Target, a DUF5606 domain-containing protein from Bacteroidota: MKLSEIIAVTGLSGLYKVVTERKGGLIVESLADGKRRFAPQRKHQFAPLESMAMYTNDGDAEPLKKLFDRMNEQAEDNPAPATNASKDVLFEYIEDVLPNYDKEQVHSSDIKRLLKWYHFMKDNDLFADLSEEE

Starting design, a 92-residue minibinder: SKEYEKIFNEYLKMMGKSFKEGDKDKGNDGANYALKFAVKLNEEKYFKEFFKVAKKLKKEDLKIVLSLAEKILEKTGNEKLKKLVEEIKKLL

Folding the sequences together gives this model.
């Protein structure tokens, strides 16, 4: 499975993969339990995780794949905090993961979203299933 | 700051409680952020309070805490943390 195959769906919790396109929406499969559902595109926005990045102070952005790689590299001796940690803890953590993050554009909600996805991926063993993208 | 002291106290409590209950993941989380905020506060009393909790831990948990403290010391060079690391080593 590639990061390009993982999507977030507005209004639904968790992460999904696209099974197939239907008229008016997508058939998606939950990466937590494998259950399939129809997600109407009039009700949902579909956001591929590979398109996500965090702004850096040089006017560029760090792709989510590299953020996950750094979070996993640090996991043993710098554990990711709970998603509901205080703002000071969230910013302490991101300073270790992405020291050059853009302090004006990156908000605590961006760090919470990153942590929500990271913990979901880790809790469902999805990092082991990822392959390098060519 | 008062916010940093509050965070330190919360994570120190989490460390002590979680290791006692056998929850290594929350114990690690508690130790990591208690130490990082003790370094930010940089007053002897926080390292002494940390040591009071750490010395009650089982040796296996204290080894984990030592490893975290050494990594933070390596990044920061904090002299008070260096003293704490030396004190923890005496228990092992």
């Amino acid at each position: 499975m590639k990061l390009s195959e993982i999507i977030a769906v507005t209004g639904l919790s968790g992460l999904y993969k696209v099974v197939t396109e239907r008229k008016g929406g997508l058939i998606v499969e939950s990466l937590a339990d494998g259950k399939r559902r129809f997600a109407p595109q009039r009700k949902h926005q579909f956001a591929p995780l590979e398109s996500m990045a965090m702004y850096t102070n040089d006017g560029d952005a760090e792709p989510l794949k590299k953020l996950f790689d750094r979070m996993n590299e640090q996991a043993e001796d710098n554990p990711a905090p709970a998603t509901n940690a205080s703002k000071d803890v969230l910013f302490e953590y991101i300073e270790d993961v992405l020291p050059n993050y853009d302090k004006e554009q990156v908000h605590s909600s961006d760090i919470k979203r990153l942590l929500k996805w990271y913990h979901f991926m880790k809790d469902n063993d999805l990092f082991a299933d990822l392959s390098e993208e060519e | 700051s008062k916010e940093y002291e509050k965070i330190f106290n919360e994570y120190l409590k989490m460390m002590g409680k979680s290791f006692k209950e056998g929850d290594k993941d929350k114990g690690n989380d508690g130790a990591n952020y208690a130490l990082k905020f003790a370094v930010k506060l940089n007053e002897e009393k926080y390292f002494k309070e940390f040591f009071k909790v750490a010395k009650k831990l089982k040796k296996e948990d204290l080894k984990i805490v030592l490893s975290l403290a050494e990594k933070i010391l390596e990044k920061t060079g904090n002299e008070k943390l260096k003293k704490l690391v030396e004190e923890i080593k005496k228990l092992l």

The site on the target comprised a loop running from Glu76 to Pro81 and a neighbouring helix bearing Asp88, Val89, Glu92 and Asp96. It was largely acidic, with nonpolar surface at Pro79, Pro81 and Val89. The binder faced it with helices 1, 2 and 4. Binding was never measured, and all structures and outcomes described here are computational predictions. Each round compared a single mutation with the running best, initially the starting design.

In round 1, Y33F was predicted to impair binding severely. Binder Tyr33, on helix 2, had hydrogen-bonded to the backbone of target Pro79 and rested against Pro81, Val89 and Glu92. The variant could not be placed reliably on the target. Because phenylalanine lacks only the hydroxyl, the backbone hydrogen bond was probably important.

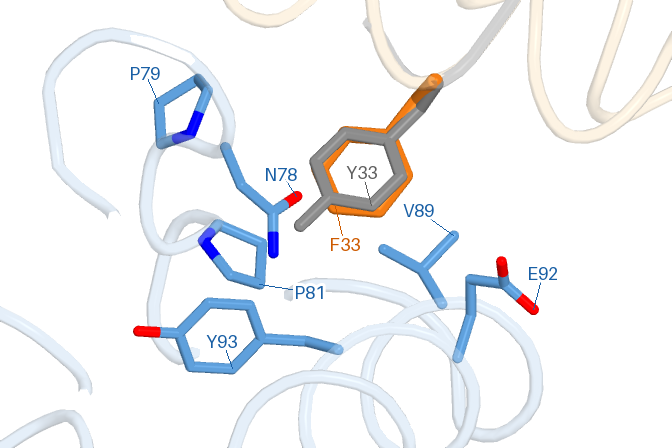
Y33F overlaid on the earlier pose near target Pro79, Pro81, Val89 and Glu92, with the old side chain gray, the new one orange and target residues blue. Dashes in these pictures mark polar contacts in a single prediction; the text follows the consensus of the predictions, so the two can differ.

F37V, in round 2, was predicted to diminish binding sharply. The ring of binder Phe37, also on helix 2, had covered target Asp88, Val89 and Glu92. With valine the binding mode became uncertain, possibly because its short, branched side chain could not span that surface.

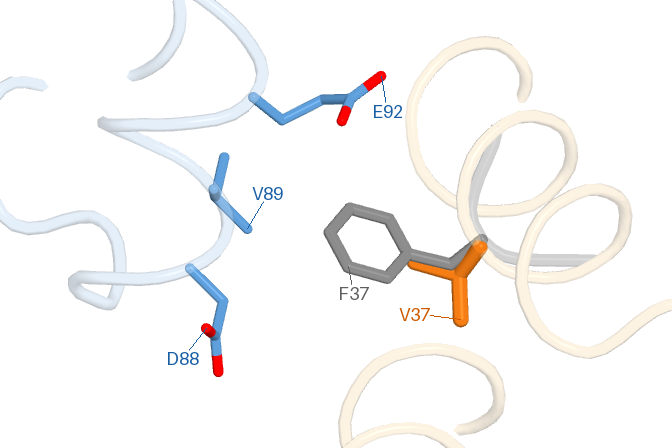
F37V overlaid on the earlier pose, with target Asp88, Val89 and Glu92.

Round 3 introduced K36N, which was predicted to impair binding greatly. Binder Lys36 had linked both parts of the site, hydrogen-bonding to target Asn78, lying along Glu92 and forming a salt bridge with Asp96. No dependable complex emerged with asparagine, which presumably lacked the necessary reach and charge.

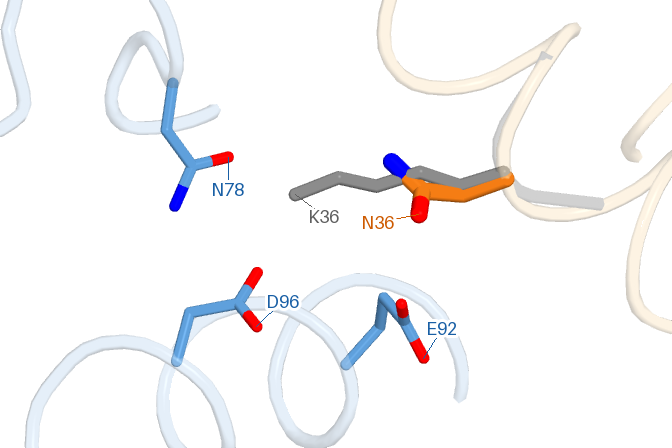
K36N overlaid on the earlier pose, with target Asn78, Glu92 and Asp96.

The round 4 mutation, Y33R, was predicted to diminish binding drastically, and left the binder's placement unresolved. Arginine can donate hydrogen bonds, but its flexible, charged side chain was probably a poor substitute for a flat ring against target Pro81 and Val89.

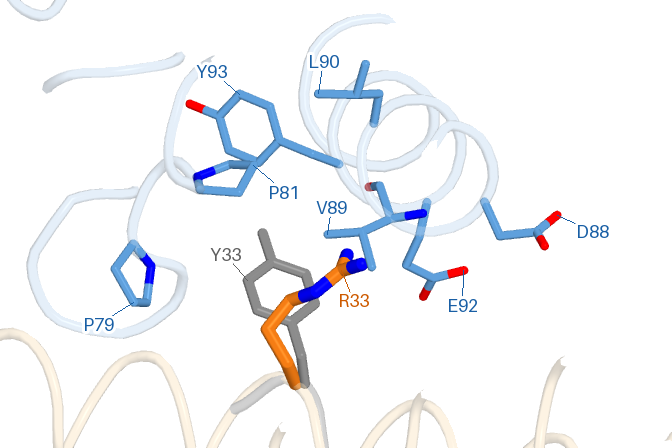
Y33R overlaid on the earlier pose, with target Pro79, Pro81, Val89 and Glu92.

In round 5, F37K was predicted to impair binding heavily, and no well-defined complex resulted. Although lysine could in principle pair with target Asp88 or Glu92, that opportunity apparently did not compensate for removing the ring from Val89.

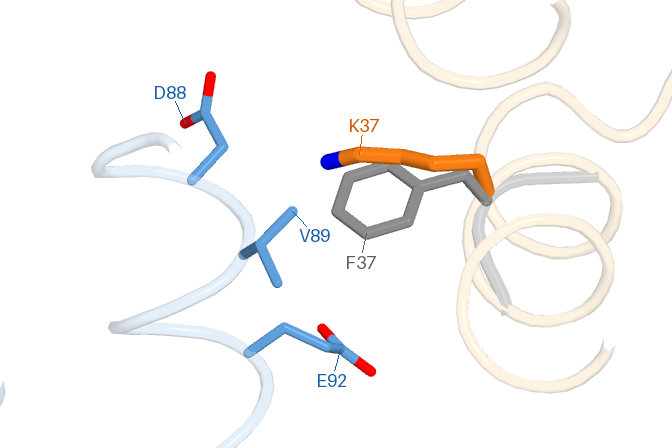
F37K overlaid on the earlier pose, with target Asp88, Val89 and Glu92.

N32D followed in round 6 and was predicted to diminish binding greatly. Binder Asn32, on helix 2, had hydrogen-bonded to target Asn78 and contacted Pro79; the variant had no reliable docking position. Aspartate has nearly the same shape, so the likely causes were the lost amide donor or a new negative charge beside an acidic loop.

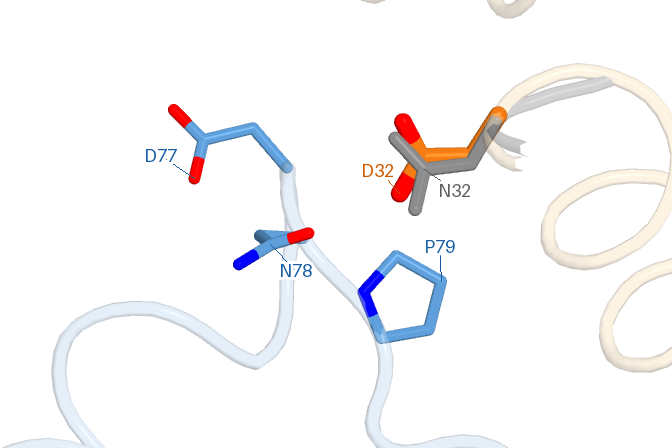
N32D overlaid on the earlier pose, with target Asp77, Asn78 and Pro79.

Round 7 tested N28F, which was predicted to impair binding. Binder Asn28, on helix 2, had only grazed target Pro79, yet with phenylalanine the arrangement of the complex became doubtful. A bulky hydrophobic ring may have suited this polar edge of the site poorly. The starting design remained the running best.

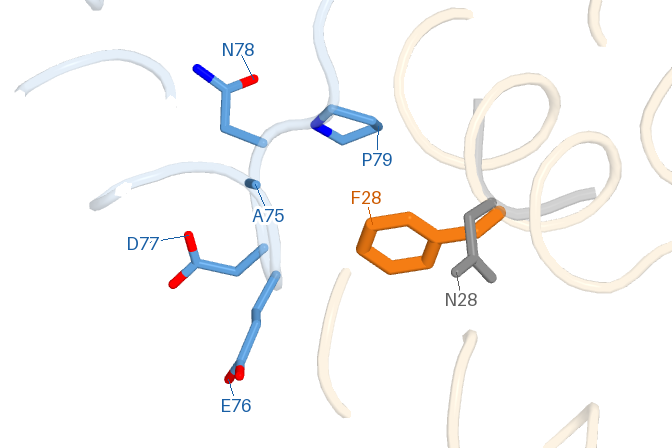
N28F beside the target segment from Ala75 to Pro79.

In round 8, N28R was predicted to boost binding greatly, and the variant became the running best. Binder Arg28 brushed target Glu76 as well as Pro79. Such light contacts did not explain the size of the effect, although longer-range attraction to the acidic loop may have contributed.

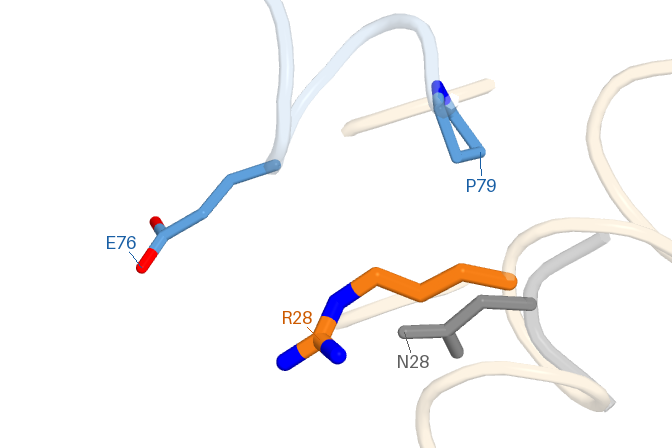
N28R with target Glu76 and Pro79.

S67K, in round 9, was predicted to improve binding and was carried forward alongside N28R. On helix 4, binder Ser67 had scarcely reached target Asp77, whereas lysine formed a salt bridge with Glu76. Its added length and positive charge probably accounted for the gain.

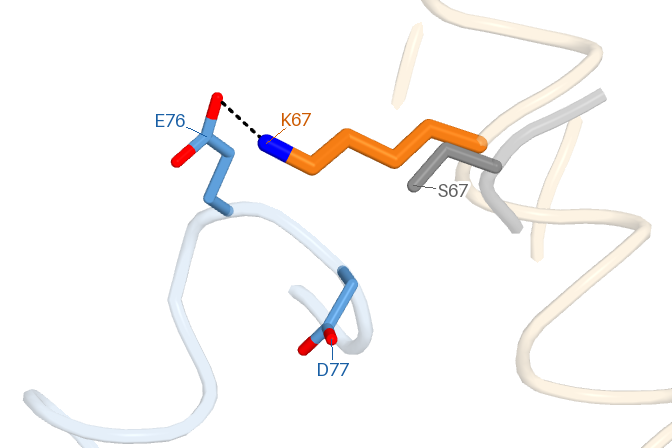
S67K with target Glu76 and Asp77.

Round 10 introduced F37H, which was predicted to diminish binding severely. The binder could no longer be positioned with confidence. Histidine is aromatic but smaller and more polar than phenylalanine; together with the valine and lysine results, this suggested that the surface around target Val89 favored a large hydrophobic ring.

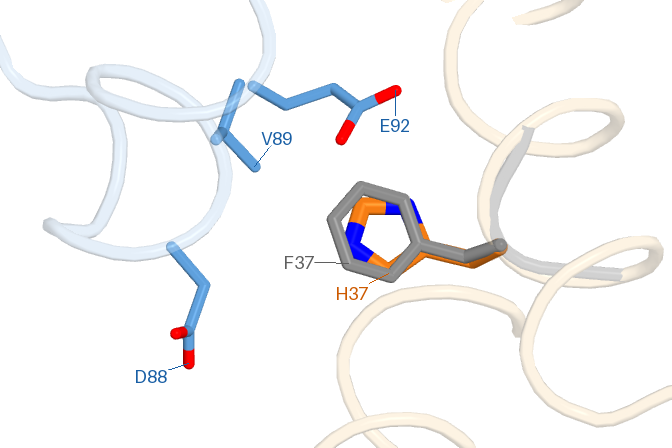
F37H overlaid on the earlier pose, with target Asp88, Val89 and Glu92.

The round 11 mutation, I7N, was predicted to impair binding sharply. From helix 1, binder Ile7 had pressed against target Asp88 and Val89, sharing that patch with binder Phe37. Asparagine left the binding mode uncertain, plausibly because a polar amide disrupted this hydrophobic cluster.

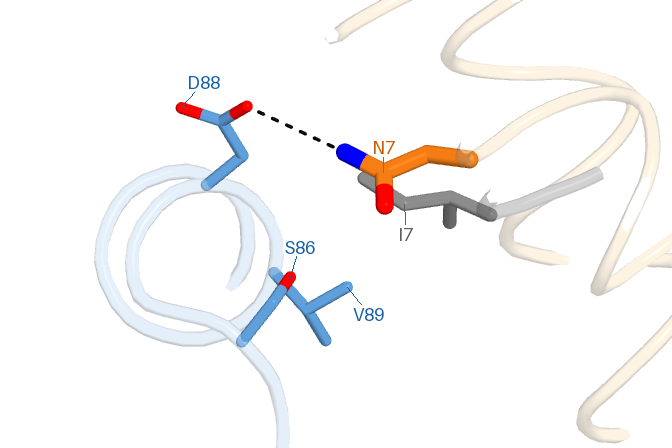
I7N with target Ser86, Asp88 and Val89.

In round 12, K67E was predicted to diminish binding greatly. The salt bridge from binder Lys67 to target Glu76 disappeared, and glutamate made no persistent contact in its place. Repulsion from the acidic loop would fit the ranking here, with lysine ahead of serine and far ahead of glutamate.

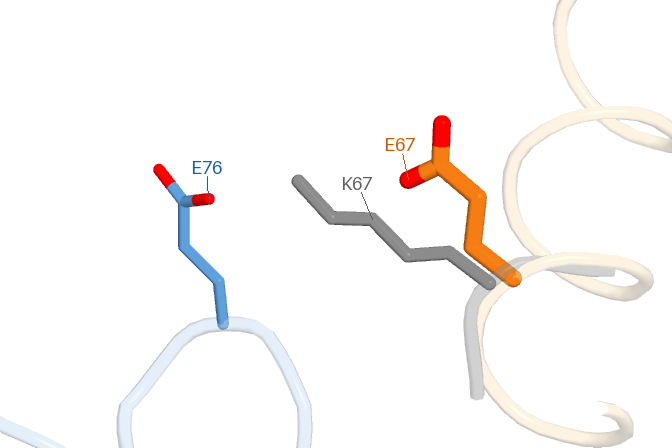
K67E with target Glu76.

Round 13 tested D29V, which was predicted to boost binding and joined the running best. Binder Asp29, on helix 2, had skimmed the target from Pro79 to Ala82. Valine settled against Pro79, and binder Tyr33 regained the contact with target Glu92 seen in the starting design. Better nonpolar packing and removal of a negative charge may both have helped.

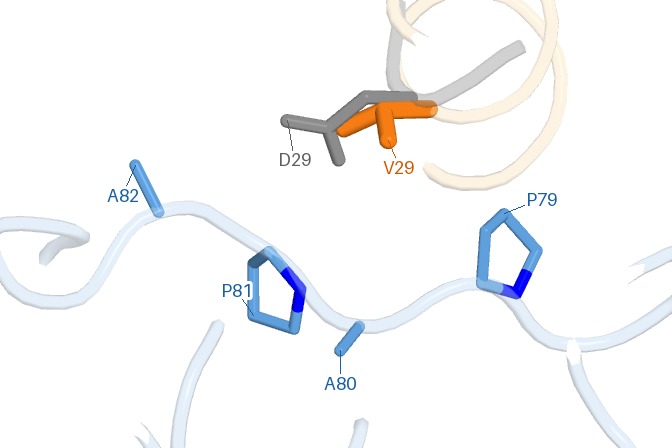
D29V with target Pro79, Ala80, Pro81 and Ala82.

With S18G, in round 14, predicted binding was essentially unchanged, and the mutation was not kept. Neither serine nor glycine at this position on binder helix 1 made lasting contact with the target, consistent with the neutral result.

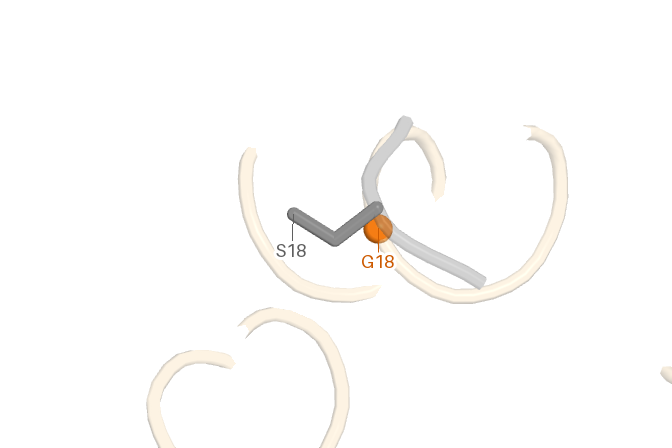
S18G, with no target residue close enough to be drawn.

V29A, in round 15, was predicted to impair binding, so valine stayed. Alanine made only glancing contact with target Pro79, and binder Tyr33 lost its contact with target Glu92. Binder Lys71 recovered a salt bridge to target Asp77, apparently without offsetting these losses. Since alanine is also uncharged, valine's advantage probably depended on its bulk.

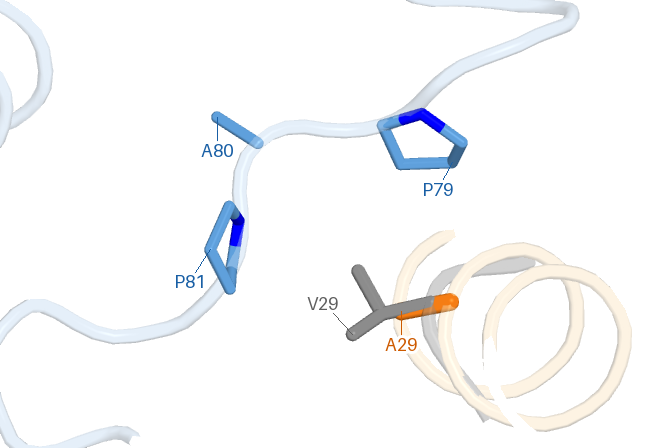
V29A with target Pro79, Ala80 and Pro81.

In round 16, L68M was predicted to leave binding about the same and was not adopted. Binder Leu68, on helix 4, had leaned on target Asp77, while methionine lay against Pro79 instead. The exchanged contacts seemed to be of similar value.

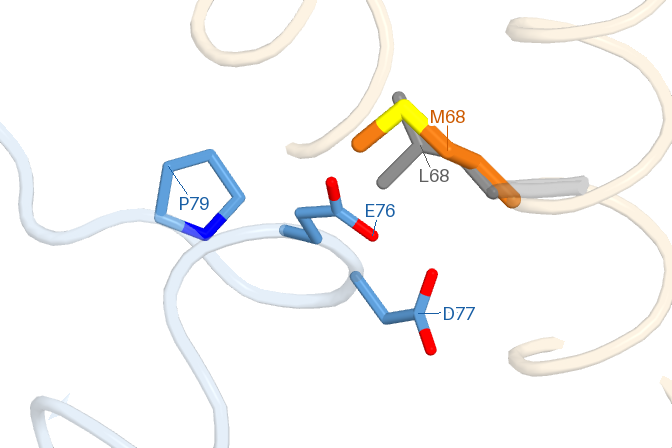
L68M with target Glu76, Asp77 and Pro79.

Round 17 introduced L68F, which made no appreciable difference to predicted binding. Phenylalanine contacted both Asp77 and Pro79 of the target, and binder Lys71 formed its salt bridge with Asp77. The contacts did not explain why these additions brought no benefit, and leucine was retained.

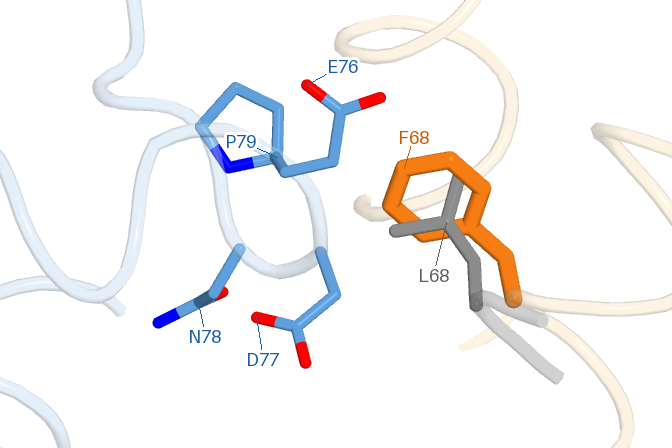
L68F with target Glu76, Asp77, Asn78 and Pro79.

K75R, in round 18, was predicted neither to improve nor to impair binding, leaving the running best unchanged. Lysine and arginine at this position on binder helix 4 each formed a salt bridge with target Asp96, suggesting that either positive group could serve.

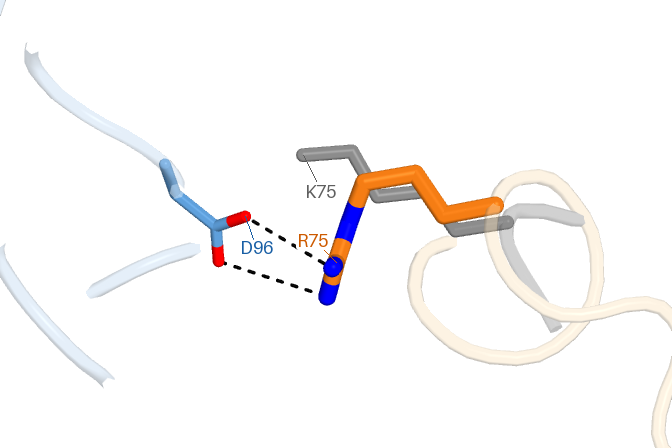
K75R with target Asp96.

The best design overall carried N28R, D29V and S67K, which together were predicted to improve binding greatly over the start. In its confidently modelled interface, binder Arg28 lay against target Glu76, and binder Asn32 contacted target Pro79 without its initial hydrogen bond to Asn78.

Final design: SKEYEKIFNEYLKMMGKSFKEGDKDKGRVGANYALKFAVKLNEEKYFKEFFKVAKKLKKEDLKIVLKLAEKILEKTGNEKLKKLVEEIKKLL

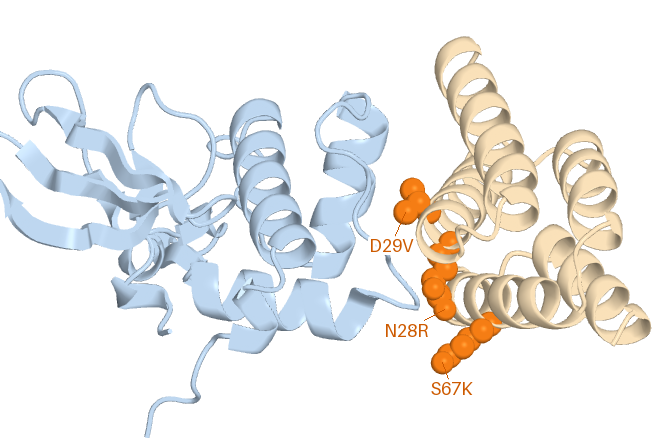
The whole final complex, with the target pale blue, the binder pale orange and the side chains that differ from the start shown as orange spheres.

Taken together, the predictions favored a binder with a hydrophobic centre and a positively charged rim. The patch around target Val89 called for a nonpolar side chain at binder position 7, phenylalanine at 37 and tyrosine at 33, whose hydroxyl could reach the backbone of target Pro79. Against that proline, the binder did best with valine at 29 and a neutral amide at 32, while a long, positive lysine at 36 connected target Asn78 and Asp96. Near target Glu76, the preferred binder residues were arginine at 28 and lysine at 67. Binder position 68 accepted leucine, methionine or phenylalanine, and 75 accepted lysine or arginine.

In the binder, the predictions argued against acidic residues facing the target loop at 29, 32 and 67, polar replacements at 7 and 37, smaller side chains at 29, 36 and 37, phenylalanine at 28, and giving up the hydroxyl-bearing ring of Tyr33.